Client: Which surface of the target does this nanobody cover? The target is a bacterial family 4 glycosyl hydrolase, an alpha-galactosidase/6-phospho-beta-glucosidase, possibly just one domain of it.

Target sequence: MTKFSVVVAGGGSTFTPGIVLMLLVNQDRFPLRALKFYDNDGARQEVIAEACKVILKEKAPDIAFSYTTDPEVAFSDVDFVMAHIRVGKYPMRETG

Starting nanobody: QVQLVESGGGLVQAGGTLKLSCAASGSTSSINIMAWYRQAPGKQRELVASIDYTGLKHYADSVKGRFTISKDNAENTLYLRMNSLKPEDTAVYYCKATVVIGGRAYHYWGQGTQVTVSS

The two are predicted to dock like this:
Amino acid sequence: MTKFSVVVAGGGSTFTPGIVLMLLVNQDRFPLRALKFYDNDGARQEVIAEACKVILKEKAPDIAFSYTTDPEVAFSDVDFVMAHIRVGKYPMRETG
Amino acid sequence: QVQLVESGGGLVQAGGTLKLSCAASGSTSSINIMAWYRQAPGKQRELVASIDYTGLKHYADSVKGRFTISKDNAENTLYLRMNSLKPEDTAVYYCKATVVIGGRAYHYWGQGTQVTVSS
């Protein structure tokens, strides 16, 4: 079964924990091998990411989790980019 | 659909300077990020430096203060100016472009250019 690598662009957003929970509920249809957050605001992201890390360690420890402020690291080796809003030239989730 | 061609590699003495170029062609207005990677024999390819469309730059710790990444948007050409070269900088240097569109990331690589630093 193919497992996906996903980056959440805007990982320091207060909506990010909700995205993580949605992904966890949907693993049967959308299995993950890796999840990373990208945000240029490292301090804001760290707060959200560390909270999400605890949840991921408990509920899905096989998912490799990381976060970064470097867009080259963020967008390397990812199958999908998820986002809350459009930010600059980086595509955001378009279901809005 | 981006093509990348590196140039500017060669043999240089330790302490010397080289400037690498990477000419981009094709759908270049869609490029979000460009980067230089390098691969020494027997080692994994490693990120050297990156620059995104806003001009934000990142460098590997091993090259900070010695290398400078830049991009000429009018010419769609990425540069890497390498100062104070050391034998451990010897590698094939690769240009990479990333297009992020439609919720996906697409990656394009050049053929590489050899940099050899003699002691």
């Amino acid at each position: 079964m193919t497992k996906f690598s996903v980056v959440v662009a805007g990982g320091g957003s207060t909506f990010t924990p909700g995205i993580v929970l949605m992904l966890l509920v949907n693993q049967d249809r959308f299995p993950l091998r890796a999840l990373k957050f990208y945000d240029n605001d490292g301090a804001r992201q760290e707060v959200i990411a560390e909270a999400c890390k605890v949840i991921l360690k408990e509920k899905a420890p096989d998912i490799a989790f990381s976060y970064t402020t470097d867009p080259e690291v963020a967008f390397s080796d990812v199958d999908f980019v998820m986002a809350h809003i459009r930010v600059g030239k980086y595509p955001m989730r378009e279901t809005g | 659909q981006v093509q990348l061609v590196e140039s500017g590699g060669g043999l240089v003495q330790a302490g010397g300077t080289l400037k690498l170029s990477c000419a981009a062609s094709g759908s270049t207005s869609s490029i979000n990020i460009m980067a230089w990677y390098r691969q020494a024999p027997g080692k994994q390819r490693e990120l050297v430096a990156s620059i995104d469309y806003t001009g934000l730059k990142h460098y590997a710790d091993s090259v900070k203060g010695r290398f400078t990444i830049s991009k000429d948007n009018a010419e769609n050409t990425l540069y890497l100016r390498m100062n104070s070269l050391k034998p451990e900088d010897t590698a094939v240097y690769y240009c990479k472009a990333t297009v992020v569109i439609g919720g996906r990331a697409y990656h394009y690589w050049g053929q590489g250019t050899q940099v050899t630093v003699s002691s």

Consultant: It covers a target helix bearing P71, E72 and F75, the following loop, and a strand containing F80 and V81. Numbering is sequential along each chain, with no antibody scheme. Every structure and effect described here comes from a computed prediction of the interface, not from measurement.

Client: What does Y53H in the binder's CDR2 do?

Consultant: Computed binding stays about level. Tyrosine lies against target G88 and K89, while histidine keeps K89 and hydrogen bonds to its backbone. The new bond may offset the smaller ring. The starting design remains the current lead.

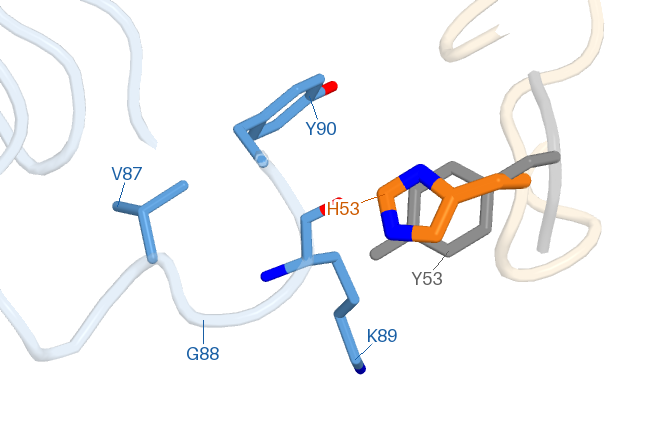
Y53H near target G88 and K89, with the old side chain gray, the new one orange and target residues blue. The close-ups each come from a single predicted structure, whose polar contacts are dashed; the description keeps to bonds found in a majority of the models.

Client: And S50N, also in CDR2?

Consultant: It is predicted to impair binding severely. Serine sits against target E72, and the variant has no reliable placement. Asparagine is also polar but larger, so crowding is a plausible cause.

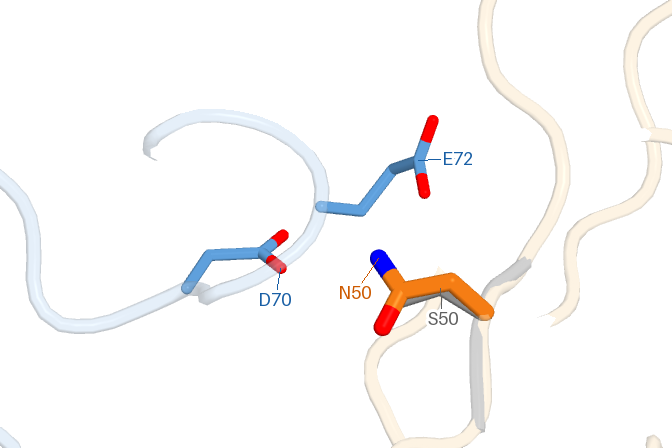
S50N overlaid on the earlier pose, beside target D70 and E72.

Client: What about G102A with R104N in CDR3?

Consultant: Computed binding goes down. Binder G102 has no consistent contact, but R104 hydrogen bonds to the target's D79 backbone and rests on F80. The variant's pose is uncertain. Asparagine may be too short, or alanine may restrict the loop.

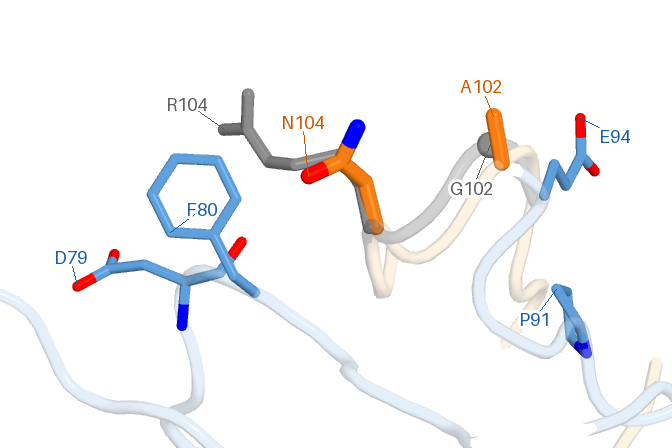
R104N and G102A overlaid on the earlier pose, with target D79, F80, P91 and E94.

Client: How does S50G with H58Y fare?

Consultant: Computed binding drops sharply, with no dependable pose. In the current lead, these CDR2 residues touch target E72 and D70 respectively. Glycine removes a side chain and tyrosine adds bulk, so either could disturb the fit at this acidic patch.

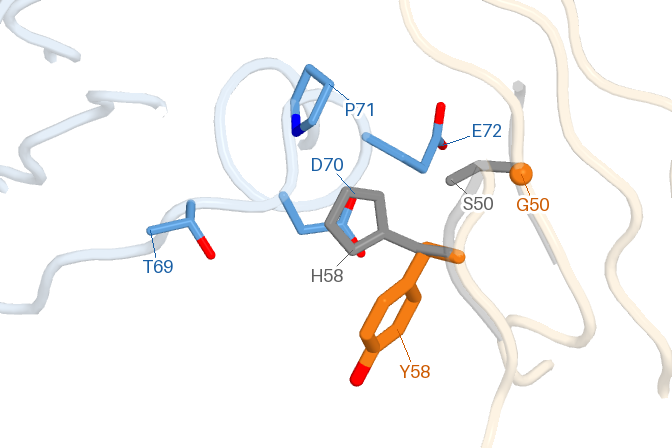
H58Y and S50G overlaid on the earlier pose, with target T69 through E72.

Client: What happens with Y53Q?

Consultant: Predicted binding is essentially unchanged. Glutamine gives up the contacts with target G88 and K89 and forms no lasting replacement, which suggests that the tyrosine contributes little.

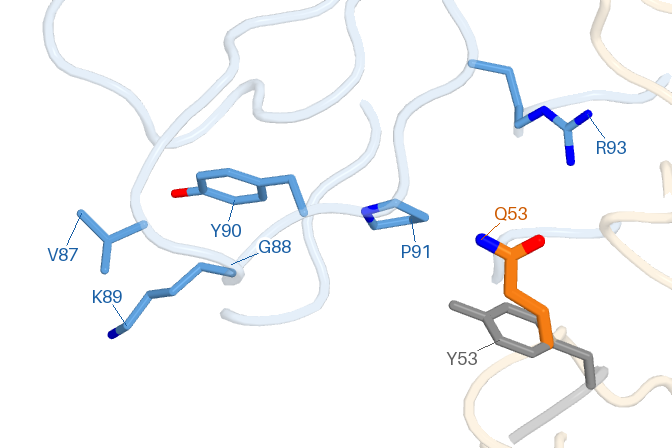
Y53Q near target G88, K89 and Y90.

Client: And S29D in CDR1 with A105G in CDR3?

Consultant: The pair is predicted to impair binding greatly, leaving the pose unresolved. Binder S29 has no stable contact and A105 only grazes target F75 and V78, so the contacts do not explain a loss this large.

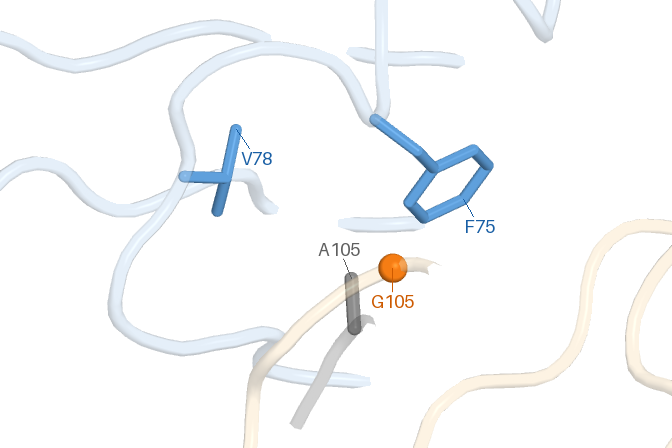
A105G beside target F75 and V78.

Client: What do V100I and G103K do in CDR3?

Consultant: Computed binding holds steady. Isoleucine keeps valine's contact with target F75 but loses V81. Lysine preserves glycine's hydrogen bond to target V81, which joins two backbones and so needs no particular side chain. Neither mutation is kept.

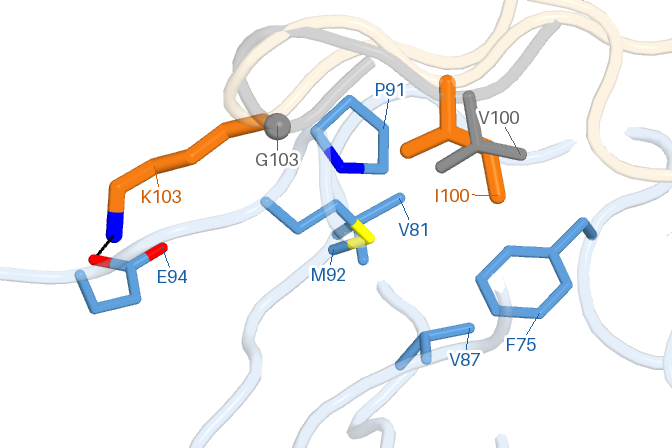
V100I and G103K with target residues including F75 and V81.

Client: How about K96L with R104F?

Consultant: Computed binding falls steeply, and no convincing pose emerges. In CDR3, K96 forms a salt bridge with target E72 and a hydrogen bond with S76, while R104 bonds to the target's D79 backbone. Neither hydrophobic replacement can make those bonds, though the blame cannot be divided.

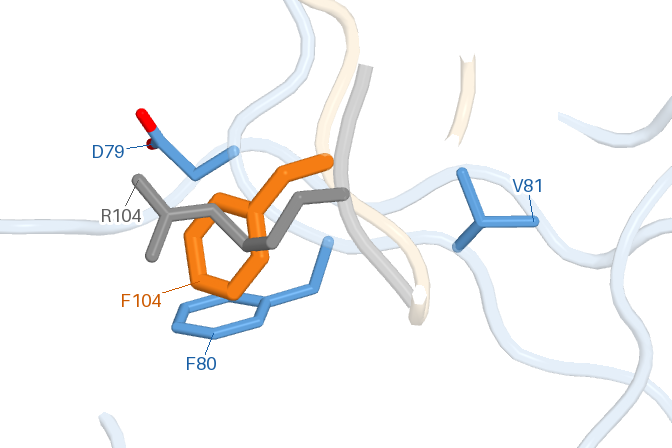
R104F overlaid on the earlier pose, with target D79, F80 and V81.

Client: And Y53W with A105V?

Consultant: Together they are predicted to improve binding, and this variant becomes the current lead. The pose shifts. Tryptophan trades target G88 for P71, Y90 and P91, keeps K89 and hydrogen bonds to its backbone. Where alanine only brushed the target, valine nestles against V78, D79 and F80 and makes a backbone hydrogen bond with D79. Both larger side chains seem to fill available space, but neither earns the credit alone.

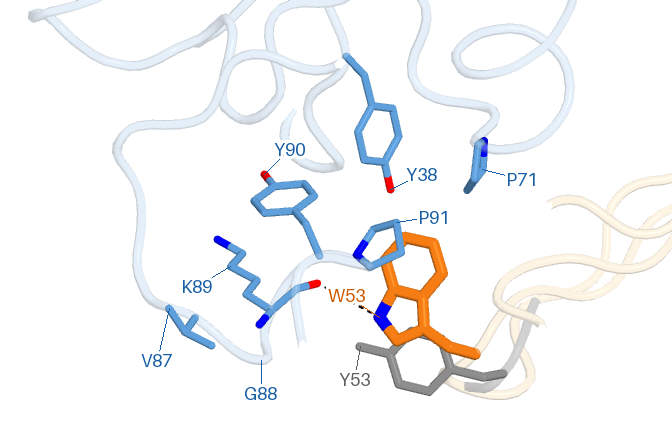
Y53W with target residues including P71, K89, Y90 and P91.

Client: What does I33Q in CDR1 do?

Consultant: Computed binding goes far down. Isoleucine lies across P71, E72 and F75 of the target helix, whereas the variant cannot be placed reliably. A polar amide is probably a poor partner for the proline and phenylalanine rings.

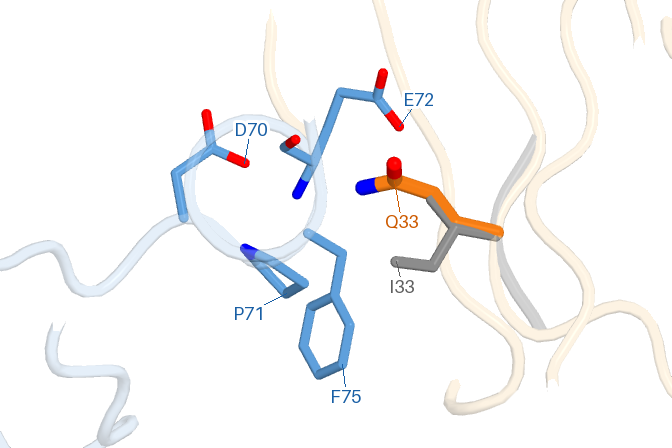
I33Q overlaid on the earlier pose, with target P71, E72 and F75.

Client: What about D52S with H58S in CDR2?

Consultant: Computed binding goes up, and both mutations join the current lead. Binder S52 still touches target P71, and S58 hydrogen bonds to target D70, where histidine merely rested. Binder L56 also gains target P71, and binder H107 bonds to the target's D77 backbone. Removing a negative charge near an acidic patch may help, as may the smaller side chains.

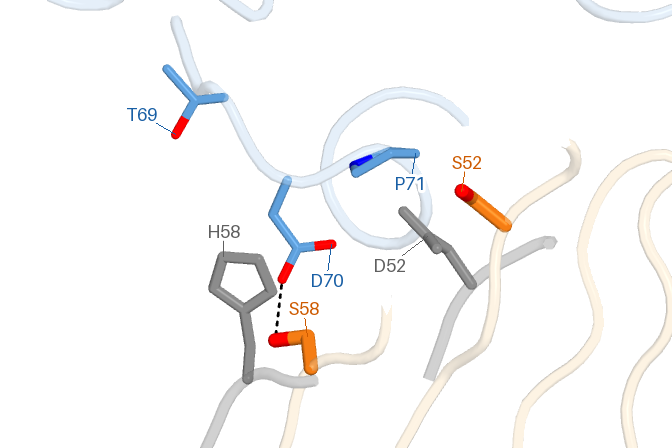
H58S and D52S beside target T69, D70 and P71.

Client: And H107T in CDR3?

Consultant: This mutation is predicted to improve binding and is carried forward. Histidine bonds to the backbone of target F75 and D77 and touches S76, yet threonine makes no persistent contact. Those losses do not explain the gain. The pose shifts, so the smaller residue perhaps lets the rest of the interface settle better.

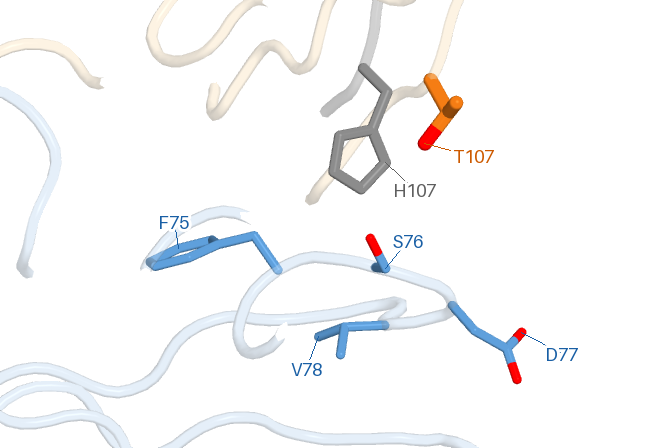
H107T beside target F75 through V78.

Client: How does W53F with R104L fare?

Consultant: Computed binding goes down sharply. In the current lead, W53 now touches target Y38, P71, F75 and M92. Phenylalanine reaches only target R93, the pose moves, and binder S52 loses target P71. Leucine retains arginine's contact with target F80, so the smaller ring is the likelier cause, although it is not isolated.

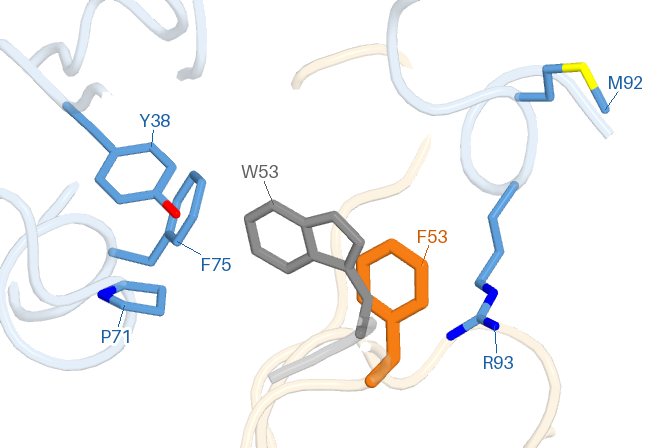
W53F with target Y38, P71, F75, M92 and R93.

Client: And W53Y with V105Y?

Consultant: They are predicted to impair binding heavily, and no trustworthy pose remains. Tyrosine may be too small to span tryptophan's largely hydrophobic patch, too bulky for valine's place against target V78, D79 and F80, or both.

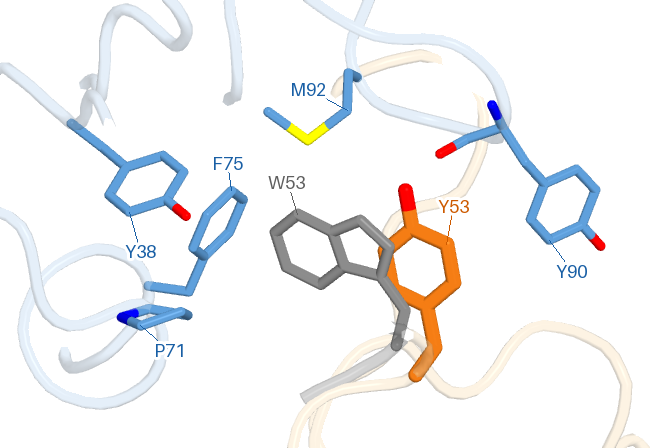
W53Y overlaid on the earlier pose, with target Y38, P71, F75 and M92.

Client: What happens with S50R and G103L?

Consultant: Computed binding plunges, leaving no clear placement. Arginine might seem a natural partner for target E72, but it may not fit where serine does. Leucine's effect on the backbone bond to target V81 cannot be separated out.

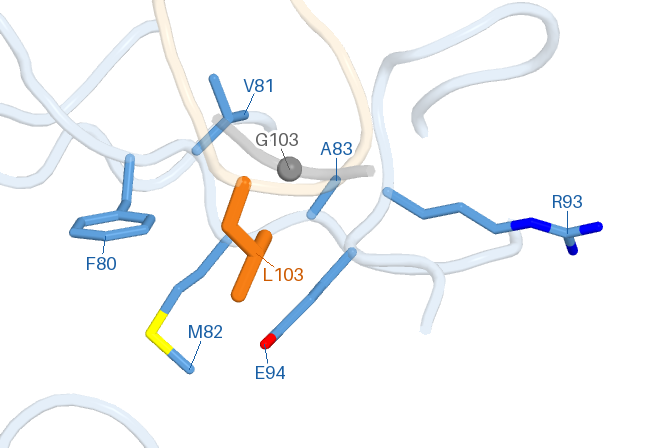
G103L overlaid on the earlier pose, near target F80, V81 and M82.

Client: What about G103M?

Consultant: There is no real change in computed binding, so the current lead stands. The backbone bond to target V81 survives a shift in pose, while binder V105 takes over from V100 in touching that residue. The added side chain appears to offer no net benefit.

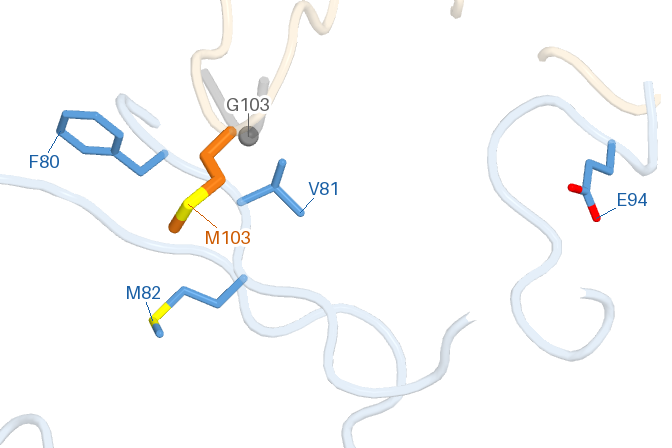
G103M with target F80, V81, M82 and E94.

Client: And L56F in CDR2 with G103P?

Consultant: This variant is predicted to impair binding. Phenylalanine adds target D70 to leucine's P71 contact, binder W53 gains target G88, and proline keeps the backbone bond to target V81. However, binder V105 loses target V78 and D79, including its backbone bond. Proline's rigidity may distort CDR3, though either mutation could be responsible.

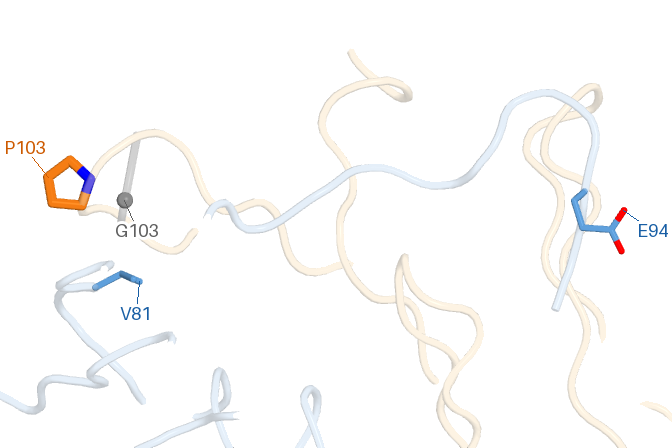
G103P beside target V81 and E94.

Client: What do S29L and V105T do?

Consultant: Computed binding falls a long way, and the pose becomes uncertain. Binder S29 only skims target Y90, whereas V105 sits against target V78, D79 and F80. Threonine has valine's shape but brings a hydroxyl that may suit this spot poorly. Leucine could also contribute.

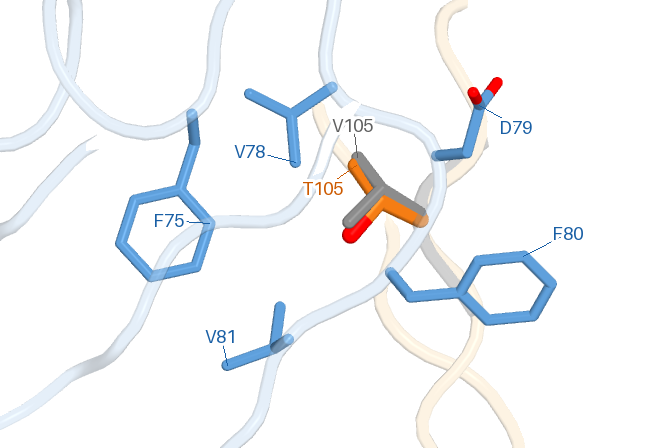
V105T overlaid on the earlier pose, near target V78, D79 and F80.

Client: How about G103M with V105A?

Consultant: Computed binding goes down. Methionine keeps the backbone bond to target V81, but alanine loses the one to D79 and makes only glancing contacts. Since G103M alone is neutral, trimming valine is the probable cause.

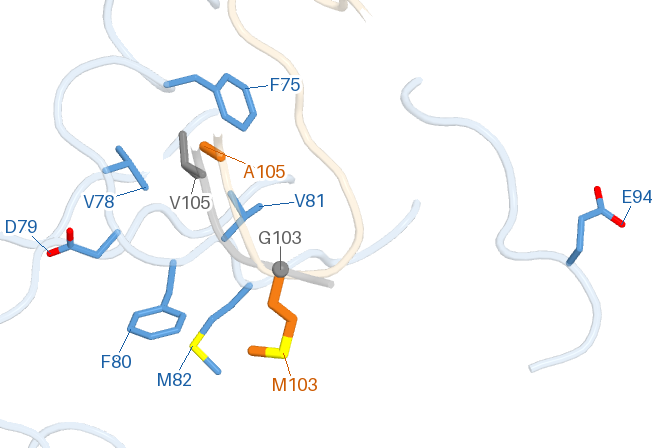
V105A and G103M with target residues including V78, D79, F80 and V81.

Client: Which design is best overall?

Consultant: The one carrying D52S, Y53W, H58S, A105V and H107T. Its computed binding is far above that of the starting design, and its predicted interface is moderately confident.

Final sequence: QVQLVESGGGLVQAGGTLKLSCAASGSTSSINIMAWYRQAPGKQRELVASISWTGLKSYADSVKGRFTISKDNAENTLYLRMNSLKPEDTAVYYCKATVVIGGRVYTYWGQGTQVTVSS

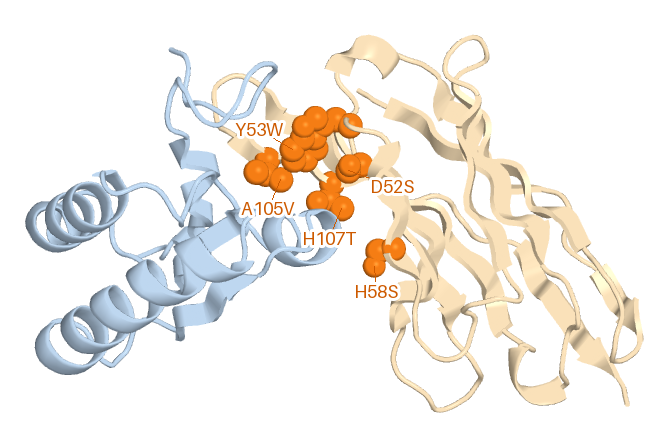
The final complex, with the target pale blue, the binder pale orange and side chains that differ from the start as orange spheres.

Client: So what does this target want from a binder?

Consultant: The predictions favor hydrophobic contact around a polar anchor. The anchor is target E72, held by a salt bridge from binder K96 and a hydrogen bond from framework Y37. Beside it, the binder's aliphatic I33 and large aromatic W53 cover target P71 and F75. Small, neutral serines at binder positions 50, 52 and 58 suit the stretch from target D70 to E72.

Along the target's loop and strand, the predictions favor backbone bonds from binder 103 to V81 and from binder 105 to D79, with a compact hydrophobic valine at 105. Binder position 103 tolerates some long side chains, and threonine does better than histidine at 107 despite its lost contacts.

They disfavor glutamine at binder position 33 and asparagine at 50. With less certainty, because the mutations come in pairs, they also argue against other replacements at 50, losing the charge at 96, shrinking W53, placing proline at 103, or making V105 smaller, polar or much bulkier.